Engineer: An arginine, the middle of three in one loop, marks this site on the flagellar brake protein from Heliobacteriaceae. The binder has 70 residues, with three helices and a long loop before the third.

Target: MALEQLKVNDLIQILIPPGSIFSGHHKSRIEDMSDDKLILALPFKEGQPIPMHVKERVIFYKITDSGIWVYQTQVLSRKAHPIPVIEVDRPLKADKVQRRNFYRFPIVLETDYAKIDEQKDPIDWEWLSCSIRNISGGGLLLLCQEPLEKDNKLFVNIPLLQEQLRMKGIIRRVSKVQEQRETSYYIGLEFIEPTRVEQEKIIQFIFARQRERRNQEL

Starting binder: DDEDDELASRLMRIIFSRFNRFRKNGASWPDFLASIDEIRDDEEFAEFDEDDFRIALHLLQIQAKFFGLQ

A model of the two together, with the target as the first chain:
Amino acid sequence: MALEQLKVNDLIQILIPPGSIFSGHHKSRIEDMSDDKLILALPFKEGQPIPMHVKERVIFYKITDSGIWVYQTQVLSRKAHPIPVIEVDRPLKADKVQRRNFYRFPIVLETDYAKIDEQKDPIDWEWLSCSIRNISGGGLLLLCQEPLEKDNKLFVNIPLLQEQLRMKGIIRRVSKVQEQRETSYYIGLEFIEPTRVEQEKIIQFIFARQRERRNQEL
Amino acid sequence: DDEDDELASRLMRIIFSRFNRFRKNGASWPDFLASIDEIRDDEEFAEFDEDDFRIALHLLQIQAKFFGLQ
């Protein structure tokens, strides 16, 4: 089942467990395959080959649109030439981890929000300044100067290119931050029942800004 | 795309680093996992959302089982 998703040239990440200065995630690629073996590019950290010894257990994963596929195997051999590779057993099965539903885009947008107060007319709600620090089709990270609490509900104005989009959200996390002489609060906000149209507008905005950013870096 | 993968990977590295410190002090993996909700509001974790935590913890659970870190 999962093996049907592995192909030569697939980009993968190799996971090195704790207890080593090389622990963490390292990019690799499937260089070759057979019925019972995979050939993986040897990962490097800061120009140094990551030590992977024969019989050591290996976890690697491949990120796809349908999920994160996690494979468990072991090192069979190493080769230095013509390129550094490791040979591993071809895994017989994989675990699937559900990936996030929405890409999150780092950005800085100044805007405002209002805490929903059901005992007041919405026209009387107080709008306060905040900064959007990342945005996705499913929510926002806000930086606010006033304390807020988990499960509070907000309206937030999102300045899209040609319009403002007002979104309702619920606070899932609050993190206190000391920045210079001020206390601020990072607010993890999840949109409440966003419409498909609202989500599409946000997602299209993200794609436009991501494309603009790539063009500036080239 | 790339930035989504970066966030989850960074979160997993941070959680992993904290577990390594706590394991050396006698903490078990189950005890550490139970403590995550108590620390997820720390400034260090401010930029990560529920999806980031879900993905990172699931990957760490698979890793812990496979490498015998339980």

How much of what follows is measured?

Analyst: None of it: every structure and every effect on binding is a model's prediction.

Engineer: What does D5→E/D42→S/H58→L do to the binder?

Analyst: It is predicted to destabilize the complex severely. Originally, D5 in helix 1 rests on target I63, loop residue D42 grazes target S175, and H58 in helix 3 lies against target V97. The new design has no reliable placement, so its contacts cannot explain the loss. The start remains the parent.

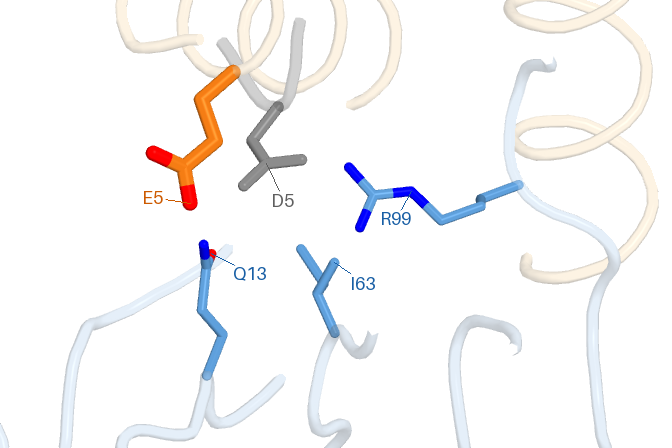
D5→E laid onto the parent's pose near target Q13, I63 and R99, with old side chains gray, new ones orange and target residues blue. In every panel, a dashed line is a polar contact in that particular model; the description keeps to bonds found in a majority of the models.

Engineer: And D4→E/S9→G/I62→L?

Analyst: Predicted binding is essentially unchanged, so the parent stays. In helix 1, E4 gives up the contacts D4 makes with target Y103 and R104 but pairs with target R99, while G9 skims target H25 as serine does. In helix 3, L62 covers target V70 and D95 just like isoleucine, its isomer.

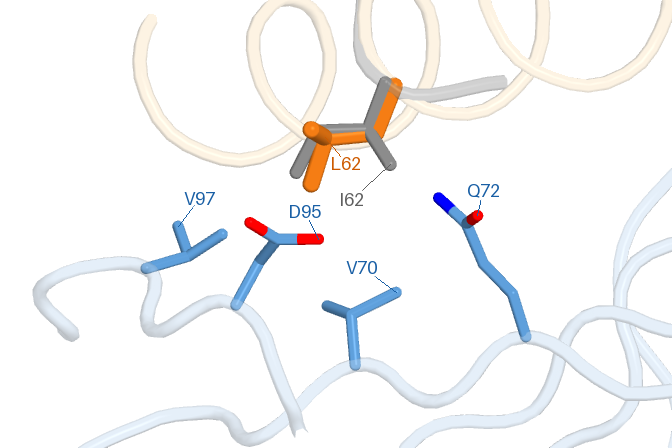
I62→L beside target V70, Q72, D95 and V97.

Engineer: How does A8→L/D51→E/F67→L fare?

Analyst: It is predicted to bind more tightly and becomes the parent. L8 reaches from helix 1 to target H25, where alanine has no lasting contact. In helix 3, E51 stays against target R100 and adds a hydrogen bond to the target's N101 backbone; L67 keeps target P17 and R57 but leaves target I59. The longer side chains at 8 and 51 may help, though neither is changed alone.

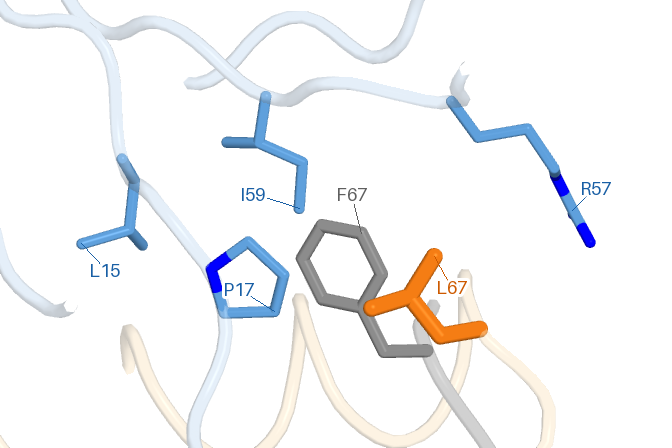
F67→L with target L15, P17, R57 and I59.

Engineer: What about S9→K/H58→L?

Analyst: That pair is computed to be strongly unfavorable and is dropped. K9 still touches target H25 and L58 still touches target V97, but binder D5 and L8 lose their contacts with H25. Lysine may crowd helix 1. Leucine also lacks histidine's polar ring, and both designs carrying L58 fare badly.

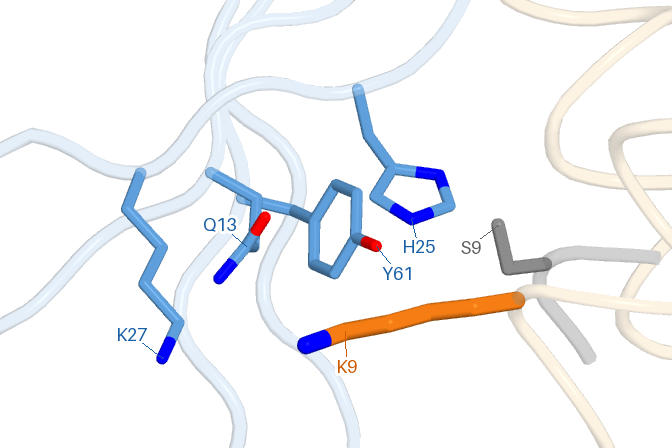
S9→K near target Q13, H25, K27 and Y61.

Engineer: Where does S9→G/L59→I/I62→Y lead?

Analyst: To a new parent, as it is predicted to stabilize the complex. Y62 retains target V70 and D95, extends to target I59 and Q72, and hydrogen-bonds to Q72. Tyrosine plausibly suits this mixed strand surface by offering both a ring and a hydroxyl. Binder I59 keeps leucine's contact with target Y61, which binder L8 and M12 now join. G9 bonds to target H25 through its backbone, though glycine also appears in an earlier neutral design.

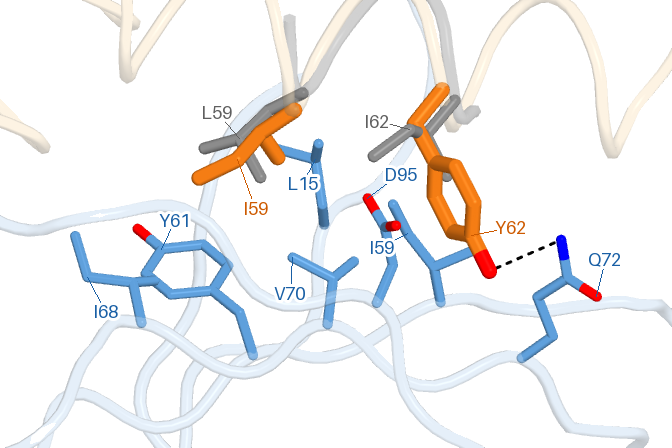
I62→Y and L59→I among target L15, I59, Y61, I68, V70, Q72 and D95.

Engineer: What comes of N20→E/R40→S/F66→Y?

Analyst: The computed effect is neutral, and the parent stands. E20 in helix 1 and S40 in helix 2 gain hydrogen bonds involving backbone, with target G19 and R173 respectively. In helix 3, Y66 keeps its backbone bond to target R57 but packs only against target Q72, losing R57 and I59. Binder Y62 also loses its bond to Q72, so gains and losses may cancel.

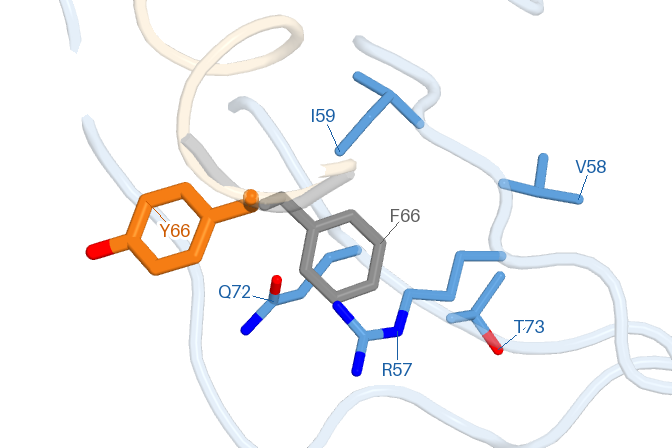
F66→Y beside target R57, V58, I59, Q72 and T73.

Engineer: And D4→M/R13→L/F66→Y?

Analyst: Predicted binding again holds level, so nothing is adopted. M4 trades a salt bridge with target R99 for packing on target I63. In helix 1, L13 cannot make arginine's hydrogen bond to target H25. Y66 this time preserves the ring's packing and bonds to the target's T73 backbone, without a net gain for the design.

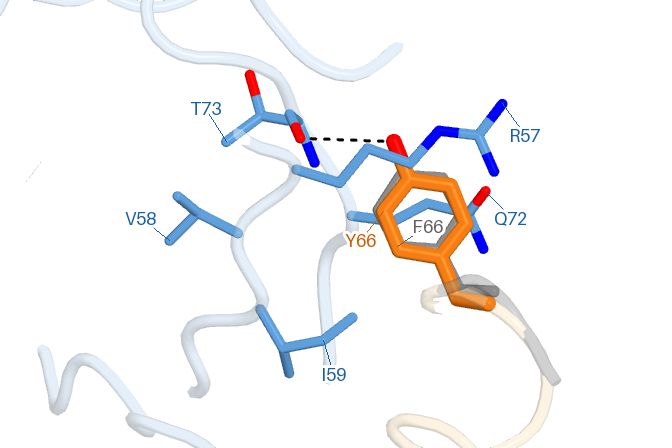
F66→Y with target R57, V58, I59, Q72 and T73.

Engineer: What happens with D5→A/L60→I?

Analyst: This design is computed to be favorable and takes over as parent. Both substitutions shed contacts: A5 loses aspartate's hydrogen bond to target Q13 and only brushes target I63, while I60 in helix 3 leaves target L15. However, binder R13 now lies along target G24 and bonds to the backbones of target S23 and H25. A small, helix-friendly alanine may let helix 1 settle better.

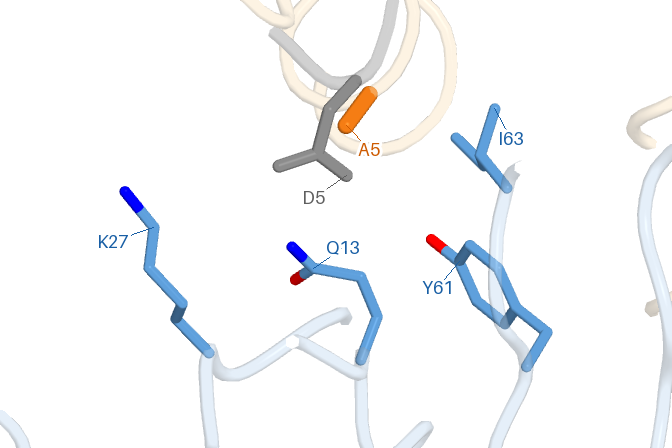
D5→A near target Q13, K27, Y61 and I63.

Engineer: How about E6→Q/D49→Y/E51→M?

Analyst: It is predicted to bind far more weakly and is set aside. Loop residue D49 forms salt bridges with target R100 and R104; tyrosine replaces them with packing on R104 and a hydrogen bond to target N134. M51 still rests on R100, and Q6 loses faint contacts with target H25 and K27. Removing three acids, two beside arginines, probably costs charge complementarity.

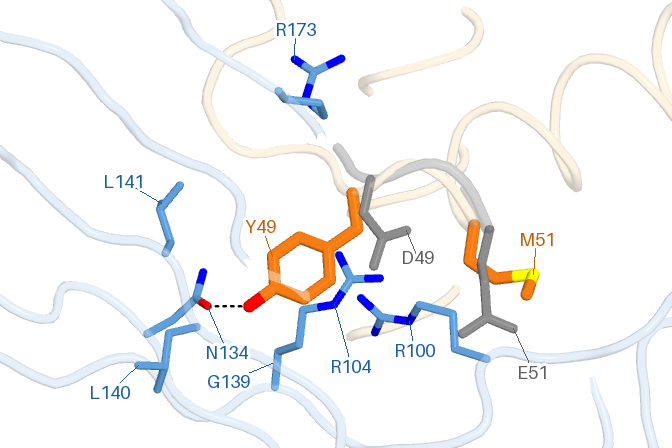
D49→Y and E51→M with target R100, R104, N134, G139, L140, L141 and R173.

Engineer: What does E3→L/A46→K/R54→S give?

Analyst: A design predicted to destabilize the complex, so the parent is kept. L3 packs against target Y103 and F105 but forfeits glutamate's hydrogen bond to Y103 and salt bridge to target R213. S54 loses arginine's bond to the target's Q98 backbone. In the loop, K46 keeps alanine's contacts with target R173 and Y186, though it brings positive charge to a basic region. Any of these could contribute.

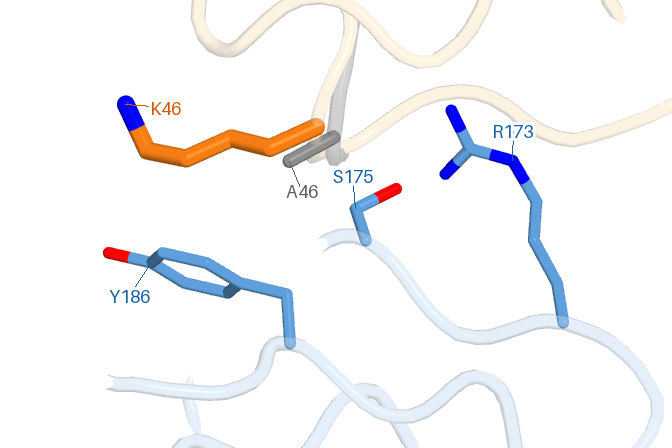
A46→K beside target R173, S175 and Y186.

Engineer: And F45→S/L67→M?

Analyst: The pair is computed to be unfavorable and is not retained. Loop position 45 only grazes target R173 either way. M67 keeps target R57 but swaps P17 for V58, and binder R13 loses its backbone partners on the target. Branched leucine may fit against the proline better, or F45 may support the binder's own fold.

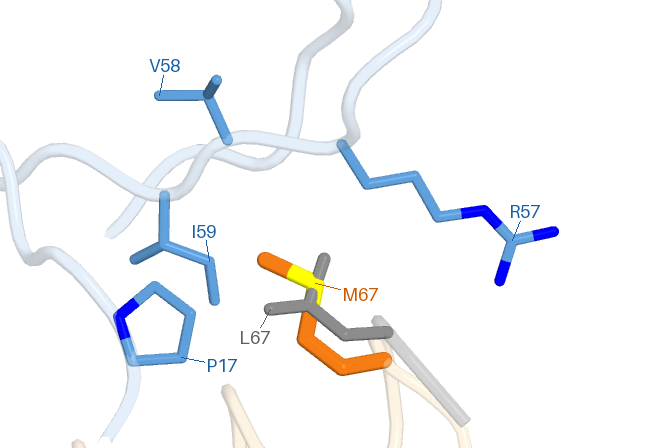
L67→M with target P17, R57, V58 and I59.

Engineer: What is the result of R13→K/E47→D/I59→V?

Analyst: Much weaker predicted binding, leaving the parent in place. K13 loses arginine's contacts along target S23 to H25, D47 loses the loop's backbone bond to target R104, and V59 scarcely reaches target Y61 and V70. Each substitution preserves charge or hydrophobicity while shortening the side chain, which suggests that reach and shape matter too.

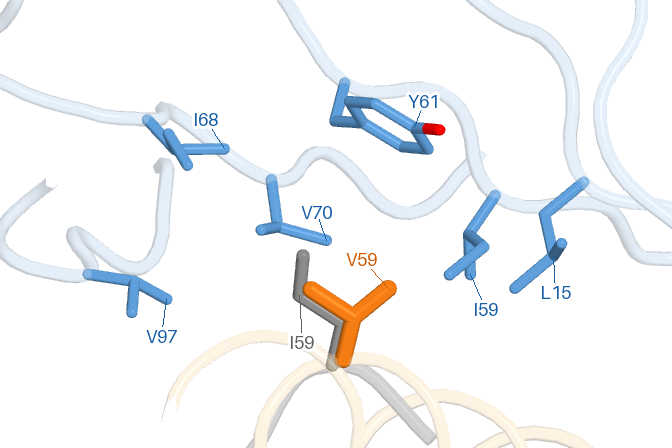
Binder I59→V among target L15, I59, Y61, I68, V70 and V97.

Engineer: How does E3→Y/R10→T/R13→Q compare?

Analyst: It is predicted to bind about as well as the parent, which stays. Y3 exchanges target Y103 and R213 for packing on target R104 and P106, and T10 remains at the fringe of target H25. Binder Q13 preserves the bond to the target's S23 backbone. New salt bridges, from binder D4 to target R100 and binder D41 to target R173, may compensate. Neither E3 nor R13 looks indispensable.

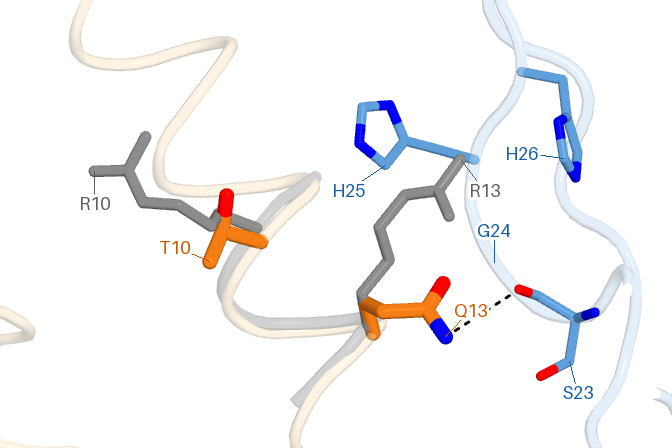
R13→Q and R10→T near target S23, G24, H25 and H26.

Engineer: What about D2→F/I59→L/L67→M?

Analyst: This one is predicted to destabilize the complex greatly and is discarded. F2, near the binder's N-terminus, finds target L11, and L59 still packs against target Y61 and V70. M67 again loses target P17, and binder R13 again loses its backbone partners. Methionine is a recurring suspect, but the contacts do not account for so large a drop.

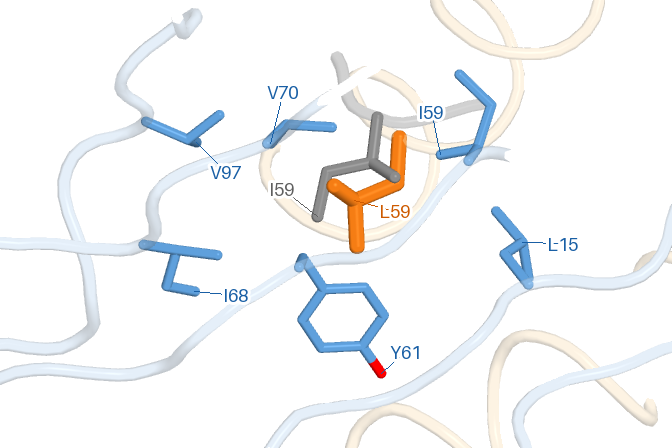
Binder I59→L with target L15, I59, Y61, I68, V70 and V97.

Engineer: And R10→Q/F48→L/D49→R?

Analyst: It is computed to be highly unfavorable and goes no further. In the parent, R10 only skims target H25, F48 bonds through its backbone to target R173, and D49 pairs with target R100 and R104. The design cannot be placed with confidence, so repulsion between R49 and those arginines is only an inference, albeit one consistent with the loss in the Y49 design.

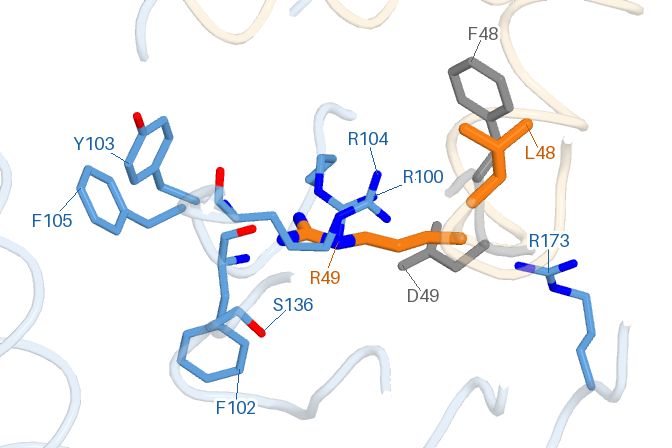
D49→R and F48→L laid onto the parent's pose near target R100, F102, Y103, R104, F105, S136 and R173.

Engineer: What does R13→A/I15→L do?

Analyst: The design is predicted to bind much more weakly, and the parent remains. A13 abandons target S23, G24 and H25, while binder position 15 has no stable target contact before or after. Binder E3 and M12 also lose target Y103 and Y61, suggesting that helix 1 shifts. Since designs with leucine or glutamine at 13 hold level, losing arginine may not be the whole cause.

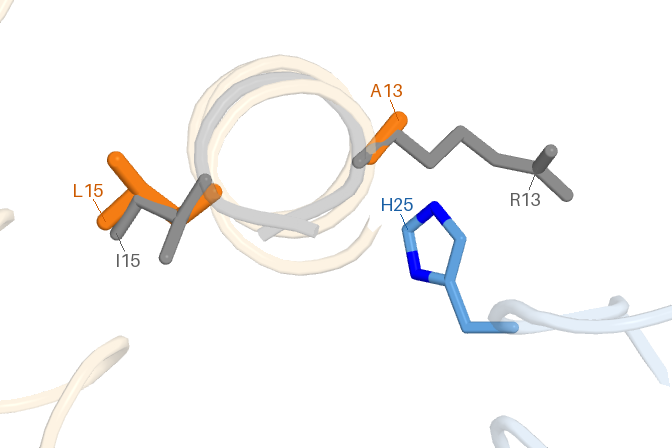
R13→A and I15→L near target H25, with the parent laid onto the new pose.

Engineer: How does R13→P/H58→S/F66→Y turn out?

Analyst: It is computed to be unfavorable and is not carried forward. P13 loses arginine's contacts, and proline may distort helix 1. S58 still touches target V97 but lacks histidine's hydrogen bond to target D95. Y66 keeps its packing and bonds to the target's T73 backbone; having appeared in two neutral designs, it is the less likely cause.

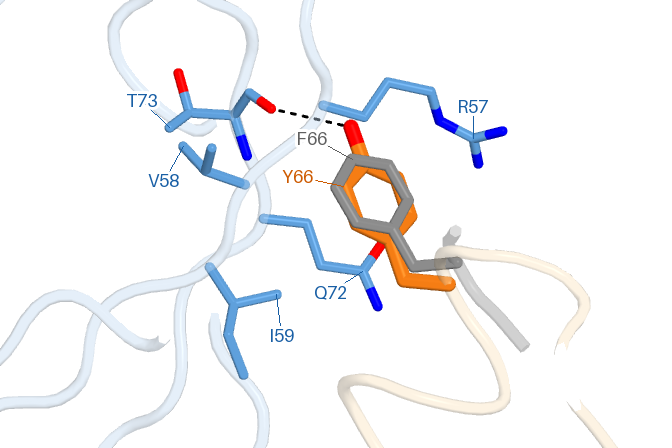
F66→Y among target R57, V58, I59, Q72 and T73.

Engineer: Which design is best overall?

Analyst: The current parent, carrying D5→A/A8→L/S9→G/D51→E/L59→I/L60→I/I62→Y/F67→L. It has a confidently modelled interface and is predicted to bind far more tightly than the start.

Final binder: DDEDAELLGRLMRIIFSRFNRFRKNGASWPDFLASIDEIRDDEEFAEFDEEDFRIALHIIQYQAKFLGLQ

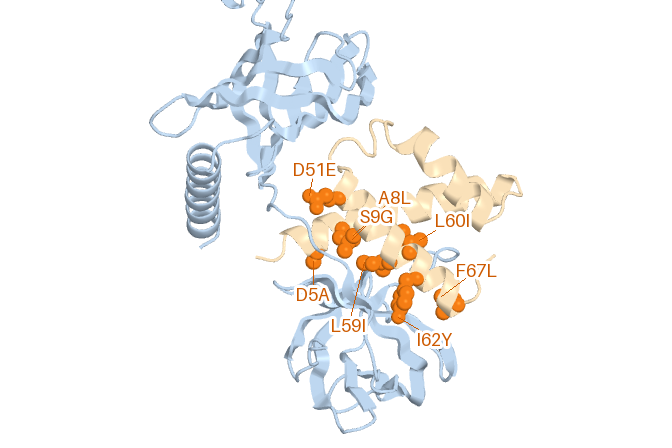
The whole final complex, with the target pale blue, the binder pale orange and side chains that differ from the start as orange spheres.

Engineer: So what does this target want from a binder?

Analyst: The predictions favor acids at binder positions 49 and 52 facing target R100 and R104, with E51 alongside and the preceding loop's backbone bonding to target R104, R173 and S175. Across the target's strands, helix 3 does best with hydrophobic I55 and I59, polar rings at H58 and Y62, an aromatic at 66, and L67 against target P17. Helix 1 favors small residues at 5 and 9, hydrophobic L8 and M12 against target Y61, and arginine or glutamine at 13 bonding to the target's S23 backbone.

The predictions argue against neutralizing or reversing D49, replacing H58, shortening binder I59, and placing lysine at 9, methionine at 67, or alanine, lysine or proline at 13. Every substitution comes with others, so the combinations are better supported than any single choice.